Interviewer: How does the starting nanobody sit on its target, a bacterial transcriptional regulator?

Target: MKKCSEQSLTDLGTRVRRARLAKGYSQDDFAERCGLHRTYIGSIERGERNFTVLNLIKIAKALDTSVGDLFGDKTSSDQE

Starting nanobody: QVQLVESGGGLVQAGGSLRLSCVVSGSTFNAIAYGWYRQAPGKQRELVAAIAKGGMIDYVDSVKGRFTISKDNAKKTVYLQMNSLKPEDTADYFCNLLLYRGGYYDVWGQGTQVTVSS

Co-folded model of the target and the binder:
Amino acid sequence: MKKCSEQSLTDLGTRVRRARLAKGYSQDDFAERCGLHRTYIGSIERGERNFTVLNLIKIAKALDTSVGDLFGDKTSSDQE
Amino acid sequence: QVQLVESGGGLVQAGGSLRLSCVVSGSTFNAIAYGWYRQAPGKQRELVAAIAKGGMIDYVDSVKGRFTISKDNAKKTVYLQMNSLKPEDTADYFCNLLLYRGGYYDVWGQGTQVTVSS
């Protein structure tokens, strides 16, 4: 399967956004919890910016999950 | 196995309305987020509307005030009411659930075509 860089980045950003909303956090609250700027969070959620490894770890921690759980679709092939 | 079946698409004139339905089967109706995406020819798939766990609702700016997402837990159904339709709303519309089981993953429906003529 070809890795779709733009669609994958957009899909992942949308996943971050939906997970944040499910926690009940505003973008401002979420940025503070991550230790990141609000504009960075906004850009990530819209798929306009790549994650750095360190920032992805901060985002995953704020969502109470791991980088592997946030990025991976490995469980989708195991769902029936 | 979670399955999503969309319905309600079709051909409609600008200014008209359509209501999309997405019936969810194969699990409890308890997702991280319930949503509708769309994909027009030659464009990226985009989130149109979502209801997150806990009740927060989000819309893409271009549909605010015209589209309404809702759900009926008893019928395990997610709805998208689309009013004041414009030709730029023409797309395949996909129901989506964001689930968590050992990690986040998305479940997609087959899509339903909405075509808005001028």
């Amino acid at each position: 399967m070809k890795k779709c860089s733009e669609q994958s980045l957009t899909d992942l950003g949308t996943r971050v956004r939906r997970a944040r909303l499910a926690k009940g956090y505003s973008q401002d609250d979420f940025a503070e919890r991550c230790g990141l700027h609000r504009t960075y969070i906004g850009s990530i959620e819209r798929g306009e910016r790549n994650f750095t490894v360190l920032n992805l770890i901060k985002i995953a921690k704020a969502l109470d999950t791991s980088v592997g759980d946030l990025f991976g679709d490995k469980t989708s092939s195991d769902q029936e | 196995q979670v399955q999503l079946v969309e319905s309600g698409g079709g051909l409609v004139q600008a200014g008209g309305s359509l209501r999309l339905s997405c019936v969810v089967s194969g699990s409890t109706f308890n997702a991280i987020a319930y949503g509708w995406y769309r994909q027009a020819p030659g464009k990226q798939r985009e989130l149109v509307a979502a209801i997150a766990k806990g009740g927060m609702i989000d819309y893409v700016d271009s549909v605010k005030g015209r589209f309404t997402i809702s759900k009926d837990n008893a019928k395990k159904t997610v709805y998208l009411q689309m009013n004041s339709l414009k030709p730029e709303d023409t797309a395949d519309y996909f129901c989506n659930l964001l689930l968590y089981r050992g990690g986040y993953y998305d479940v997609w429906g087959q899509g339903t075509q909405v075509t808005v003529s001028s």

Designer: All structures and binding outcomes here are computed, not measured. The nanobody lies along a target helix, its Arg45 pairing with Asp11, Asp58 with Arg17, and Asp106 with Arg15 and Arg18. Its CDR3 loop also reaches target Asp69. Numbering is sequential along each chain; substituted residues are always the binder's, and their contact partners the target's.

Interviewer: Lys53 grazes Leu21 and Ala22, while Tyr104 rests against Arg15, Ala19, Thr65 and Leu70. Would p.Lys53Thr + p.Tyr104Phe bind better or worse?

Designer: Far worse, in prediction, than the template, meaning the best design so far. Phenylalanine removes only a hydroxyl, but no reliable pose emerges to show which substitution matters.

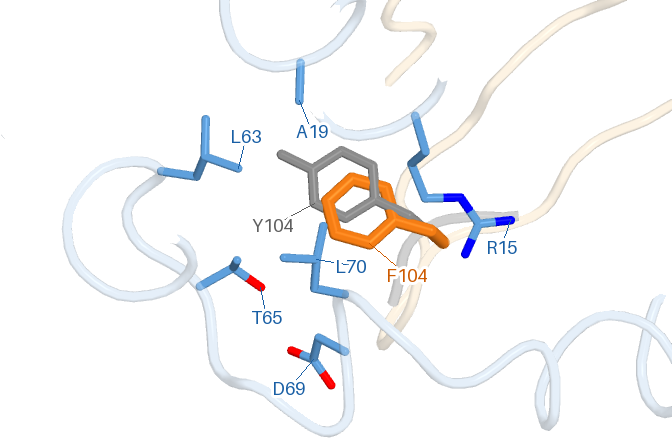
p.Tyr104Phe overlaid near Arg15 and Leu70, with the old side chain gray, the new orange and target residues blue. Dashes in these pictures mark polar contacts in a single prediction; some don't hold up in repeat predictions, and the text doesn't count them.

Interviewer: Gly102 and Tyr105 make only light contact, and Asp106 bridges Arg15 and Arg18. Does p.Gly102Pro + p.Tyr105Leu + p.Asp106Asn compromise binding?

Designer: Yes, severely, as modelled. Neutralizing the aspartate plausibly costs its salt bridges, though proline could also distort the loop.

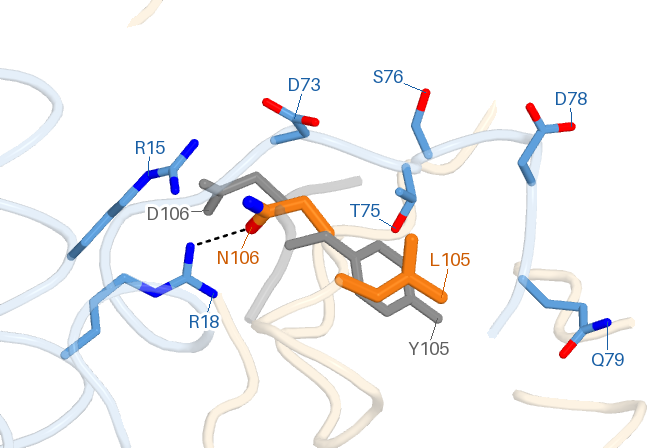
p.Tyr105Leu + p.Asp106Asn near target Arg15, Arg18 and Asp73.

Interviewer: Leu98 lies against Arg15 and Arg18, and Tyr104 shares Arg15. Is p.Leu98Ala + p.Tyr104Gln an improvement or a regression?

Designer: A large predicted regression. Both substitutions remove nonpolar surface, which probably loosens packing on the helix.

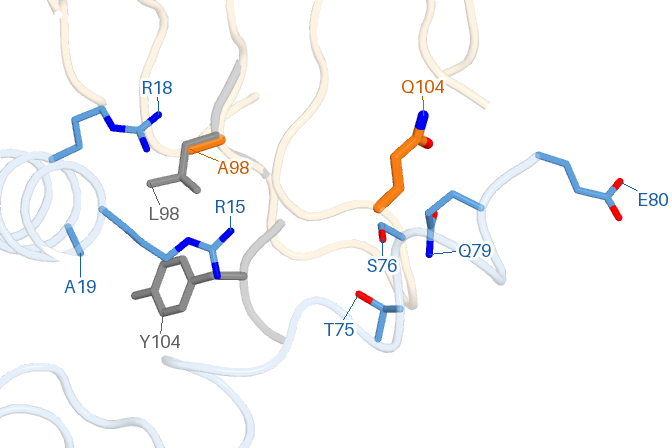
p.Leu98Ala + p.Tyr104Gln overlaid near target Arg15, Arg18 and Ala19.

Interviewer: Asp58 pairs with Arg17, Tyr100 hydrogen-bonds to Asp69, and Arg101 brushes Gln79. How would p.Asp58Asn + p.Tyr100Asp + p.Arg101Ser compare?

Designer: It is expected to bind much worse. Likely it gives up a salt bridge while bringing negative charge toward target Asp69.

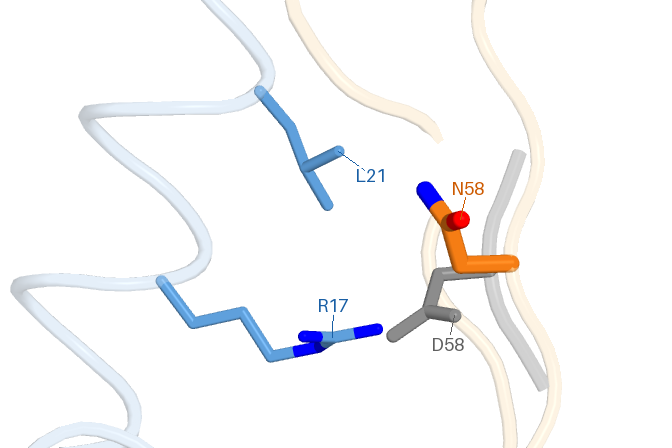
p.Asp58Asn overlaid near target Arg17 and Leu21.

Interviewer: Back to Lys53, by Ala22, and Tyr104, against Leu70. Does p.Lys53Arg + p.Tyr104Phe weaken binding?

Designer: Yes, the prediction is weaker, without a dependable pose. Arginine preserves the charge, casting suspicion on phenylalanine without isolating it.

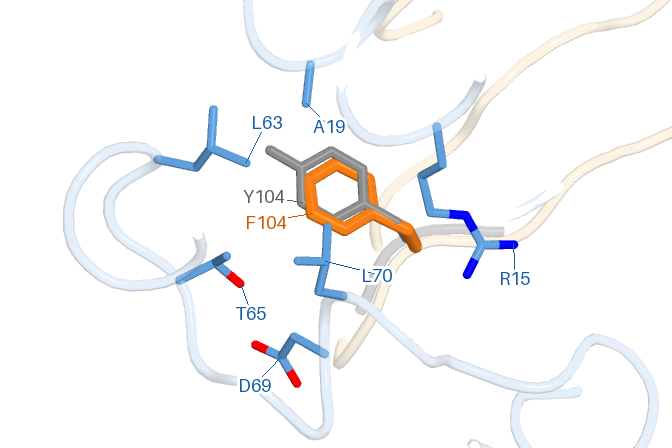
p.Tyr104Phe near target Arg15, Thr65 and Leu70.

Interviewer: Asp58 also contacts Leu21, and Tyr105 skims Asp73. Is p.Asp58Pro + p.Tyr105Phe a gain or a loss?

Designer: A large computed loss. Proline cannot pair with target Arg17 and may strain the binder's backbone.

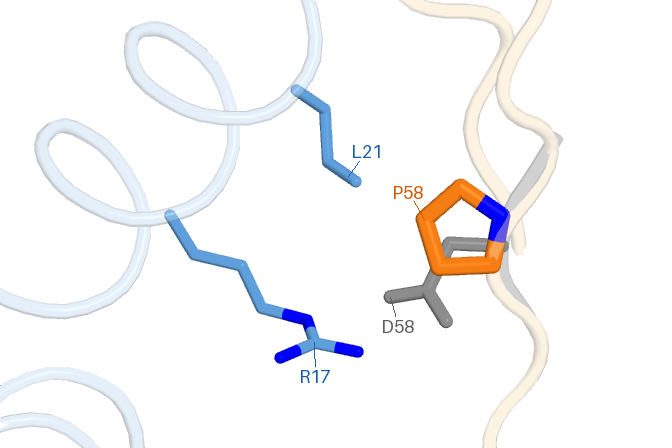
p.Asp58Pro overlaid near target Arg17 and Leu21.

Interviewer: Ile32 just reaches Arg18, Ala19 and Ala22, while Leu98 covers Arg15 and Arg18. Would p.Ile32Leu + p.Leu98Ile bind better or worse?

Designer: Worse, as modelled. The nanobody sits differently, with Leu32 against Ala22 and Ile98 against Arg18 and Leu21. That suggests branching matters even when side-chain size is unchanged.

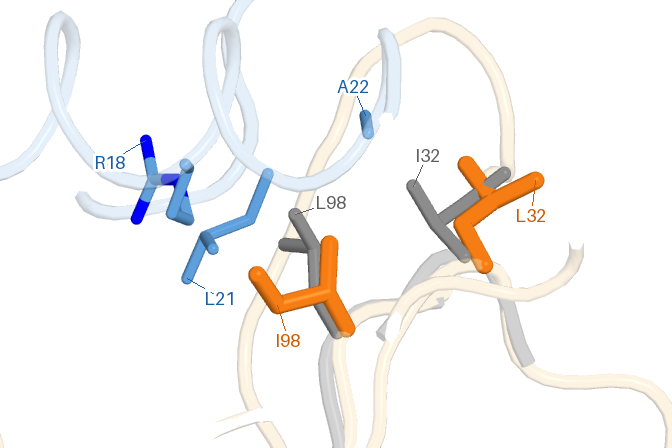
p.Ile32Leu + p.Leu98Ile near target Arg18, Leu21 and Ala22, with the old binder laid onto the new pose.

Interviewer: Gly103 grazes Asp69, as Tyr105 does Asp73. Does p.Gly103Glu + p.Tyr105Thr compromise binding?

Designer: Yes, heavily, in prediction. Glutamate may repel those target acids, or the loop may need glycine's flexibility.

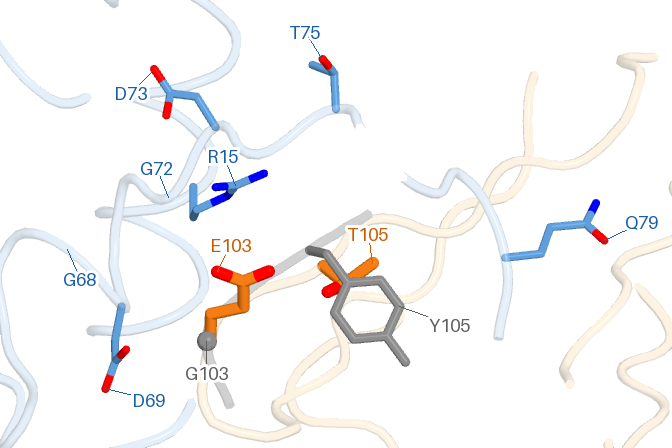
p.Gly103Glu + p.Tyr105Thr near target Asp69 and Asp73.

Interviewer: Leu98 and Tyr104 both lean on Arg15. Is p.Leu98Arg + p.Tyr104Phe an improvement or a regression?

Designer: A steep predicted regression. Adding positive charge beside target Arg15 and Arg18 is a plausible cause.

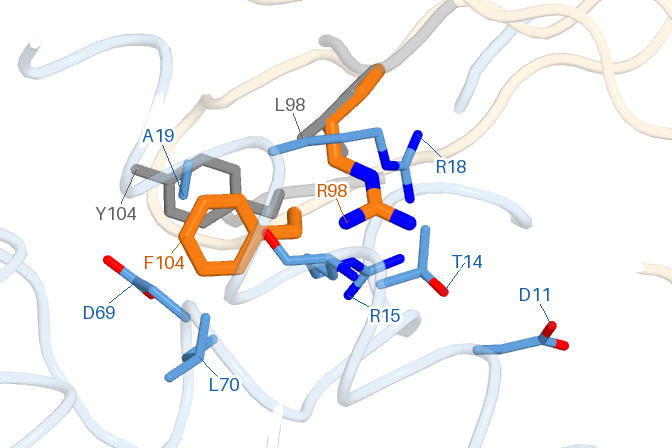
p.Leu98Arg + p.Tyr104Phe overlaid near target Arg15, Arg18 and Leu70.

Interviewer: Ala52 nestles against Leu21 and Ala22, Tyr100 bonds to Asp69, and Arg101 skims Gln79. How would p.Ala52Lys + p.Tyr100Gly + p.Arg101Phe fare?

Designer: Far worse, by the computation. Lysine may crowd a snug nonpolar spot, and glycine has no side chain to offer target Asp69.

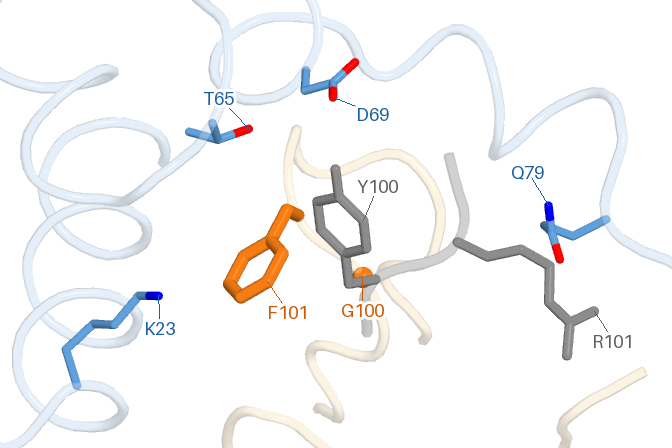
p.Tyr100Gly + p.Arg101Phe overlaid near target Thr65, Asp69 and Gln79.

Interviewer: Besides packing, Tyr104 bonds through its backbone to Arg15 and Asp69; Tyr105 only brushes the target. Does p.Tyr104Met + p.Tyr105Arg compromise binding?

Designer: No, it's a predicted improvement and becomes the template. Met104 packs against Arg15, Ala19 and Leu70 and keeps the backbone bond to Asp69, while Arg105 hardly reaches Arg15. Binder Tyr100 gains a hydrogen bond to Thr65 and packing on Asp69, although Tyr37 loses its packing on Thr14 and Arg45 its bond to Gln7.

So the ring and hydroxyl at 104 are dispensable here. Flexible, nonpolar methionine may fit better, but Arg105 could also help by complementing nearby target acids.

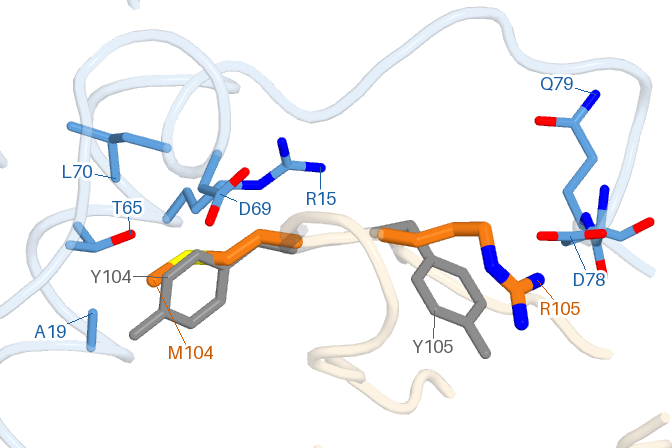
p.Tyr104Met + p.Tyr105Arg near target Arg15, Ala19, Asp69 and Leu70.

Interviewer: Tyr100 now bonds to Thr65 and Asp69, and Leu98 still covers Arg15 and Arg18. Is p.Leu98Ile + p.Tyr100Asn a step forward or back?

Designer: A long step back, as predicted. Asparagine is probably too short for those bonds, and isoleucine may disturb the packing.

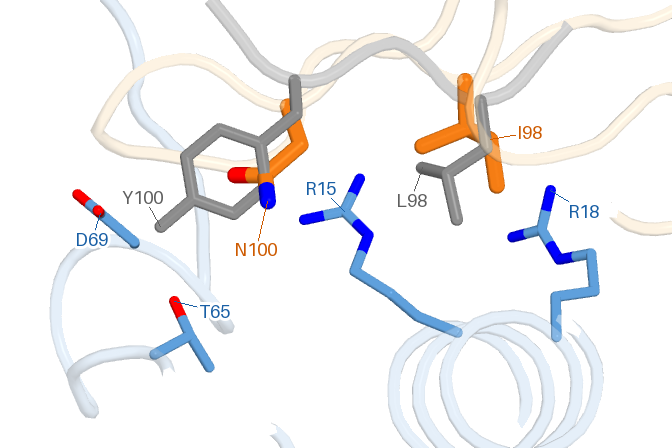
p.Leu98Ile + p.Tyr100Asn overlaid near target Arg15, Arg18, Thr65 and Asp69.

Interviewer: Met56 rests on Leu21 and Gly24. Would p.Met56Leu + p.Tyr100His, which also replaces Asp69's partner, bind better or worse?

Designer: Worse, in the model. Leu56 keeps the same contacts, but His100 scarcely reaches Thr65 and Asp69, so the lost hydrogen bonds are the likelier cause.

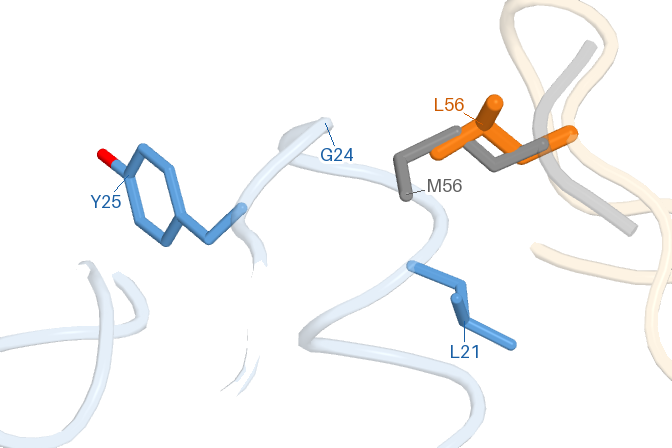
p.Met56Leu near target Leu21, Gly24 and Tyr25.

Interviewer: Phe29 and Arg101 have no lasting contacts, unlike Met56 on Leu21 and Gly24. Does p.Phe29Ser + p.Met56Asn + p.Arg101Phe weaken binding?

Designer: No, predicted binding improves, and all three carry forward. Asn56 packs against Leu21 and hydrogen-bonds to its backbone. Binder Arg45 regains its bond to Gln7, while Ala33 eases off Arg18. The new amide bond is a reasonable explanation, since Ser29 and Phe101 make no persistent contact, but they could act indirectly.

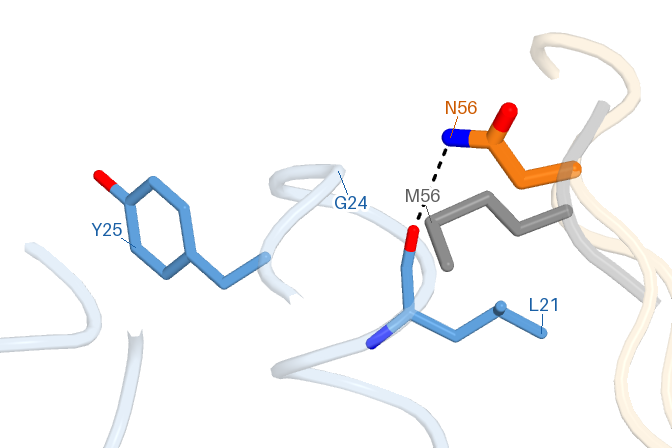
p.Met56Asn near target Leu21, Gly24 and Tyr25.

Interviewer: Asn56 holds Leu21, Asp58 pairs with Arg17, and Met104 lies against Arg15 and Leu70. Is p.Asn56Ile + p.Asp58Gln + p.Met104Lys an improvement or a regression?

Designer: A major computed regression. It presumably sacrifices a hydrogen bond and a salt bridge while putting positive charge beside target Arg15.

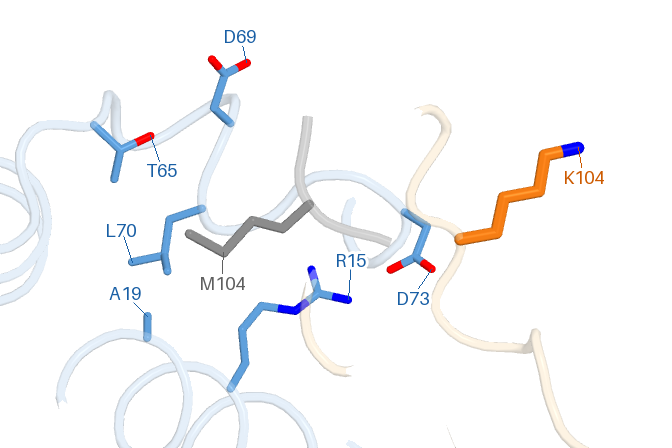
p.Met104Lys overlaid near target Arg15, Asp69 and Leu70.

Interviewer: Ala33 only grazes Arg18, as Gly102 does Asp69. Would p.Ala33Ser + p.Gly102Arg bind better or worse?

Designer: Better, in prediction, making it the template. Ser33 packs against Arg18 and hydrogen-bonds to it through side chain and backbone. Binder Leu47 also meets Arg18, though Ala52 and Asn56 lose packing on Leu21, and Tyr37 a bond to Thr14. A small hydroxyl seems to suit the target arginine. Arg102 makes little contact with Asp69, but its charge may contribute.

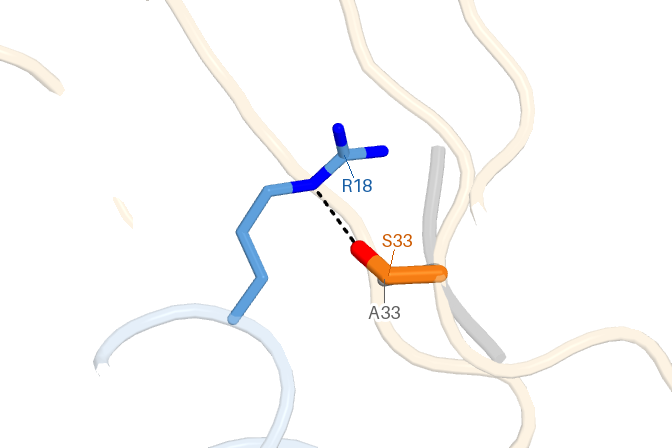
p.Ala33Ser near target Arg18.

Interviewer: With Ser33 holding Arg18, and Gly103 brushing Asp69 and Gly72, does p.Ser33Tyr + p.Gly103Lys compromise binding?

Designer: Yes, badly, as modelled, and no trustworthy pose emerges. Both positions may lack room for a large side chain.

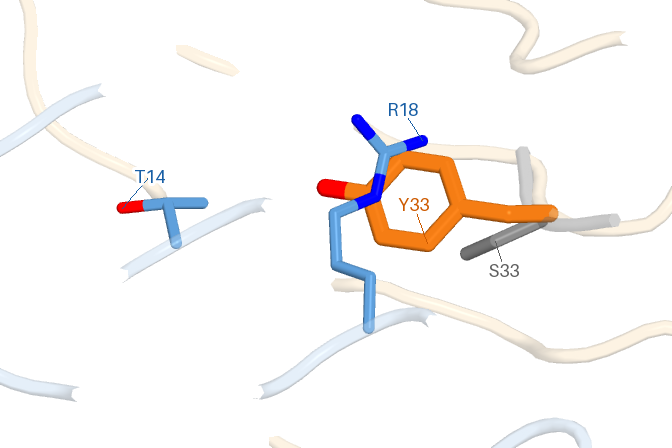
p.Ser33Tyr overlaid near target Thr14 and Arg18.

Interviewer: Which design comes out best?

Designer: The one carrying p.Phe29Ser + p.Ala33Ser + p.Met56Asn + p.Arg101Phe + p.Gly102Arg + p.Tyr104Met + p.Tyr105Arg. It is predicted to bind far better than the start, with a confidently modelled interface.

Its sequence: QVQLVESGGGLVQAGGSLRLSCVVSGSTSNAISYGWYRQAPGKQRELVAAIAKGGNIDYVDSVKGRFTISKDNAKKTVYLQMNSLKPEDTADYFCNLLLYFRGMRDVWGQGTQVTVSS

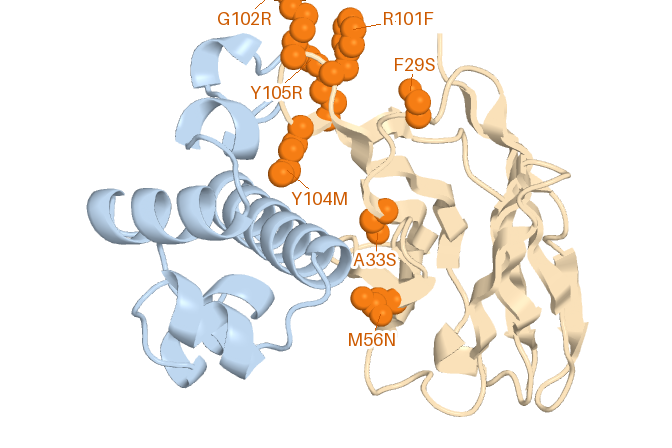
The final complex, target pale blue and binder pale orange, with side chains that differ from the start as orange spheres.

Interviewer: What does this target want from a binder?

Designer: The predictions favor surrounding target Arg18 with hydrogen-bonding groups from binder Ser33, Tyr37 and Asn96, and nonpolar packing from Leu47 and Leu98. They favor complementary charges: binder Asp58 for Arg17, Asp106 for Arg15, Arg18 and Lys74, and Arg45 for Asp11. Elsewhere the binder does best with a small residue at 52, an amide at 56 for Leu21's backbone, tyrosine's reach at 100 for Asp69, and a flexible nonpolar chain at 104 against Arg15 and Leu70.

They disfavor neutralizing the binder's aspartates, replacing Leu98, shortening Tyr100, adding bulk at 33, 52 or 103, and putting glutamine or lysine at 104. Those cautions are inferences, because substitutions always come in combination and most losing variants have no reliable pose.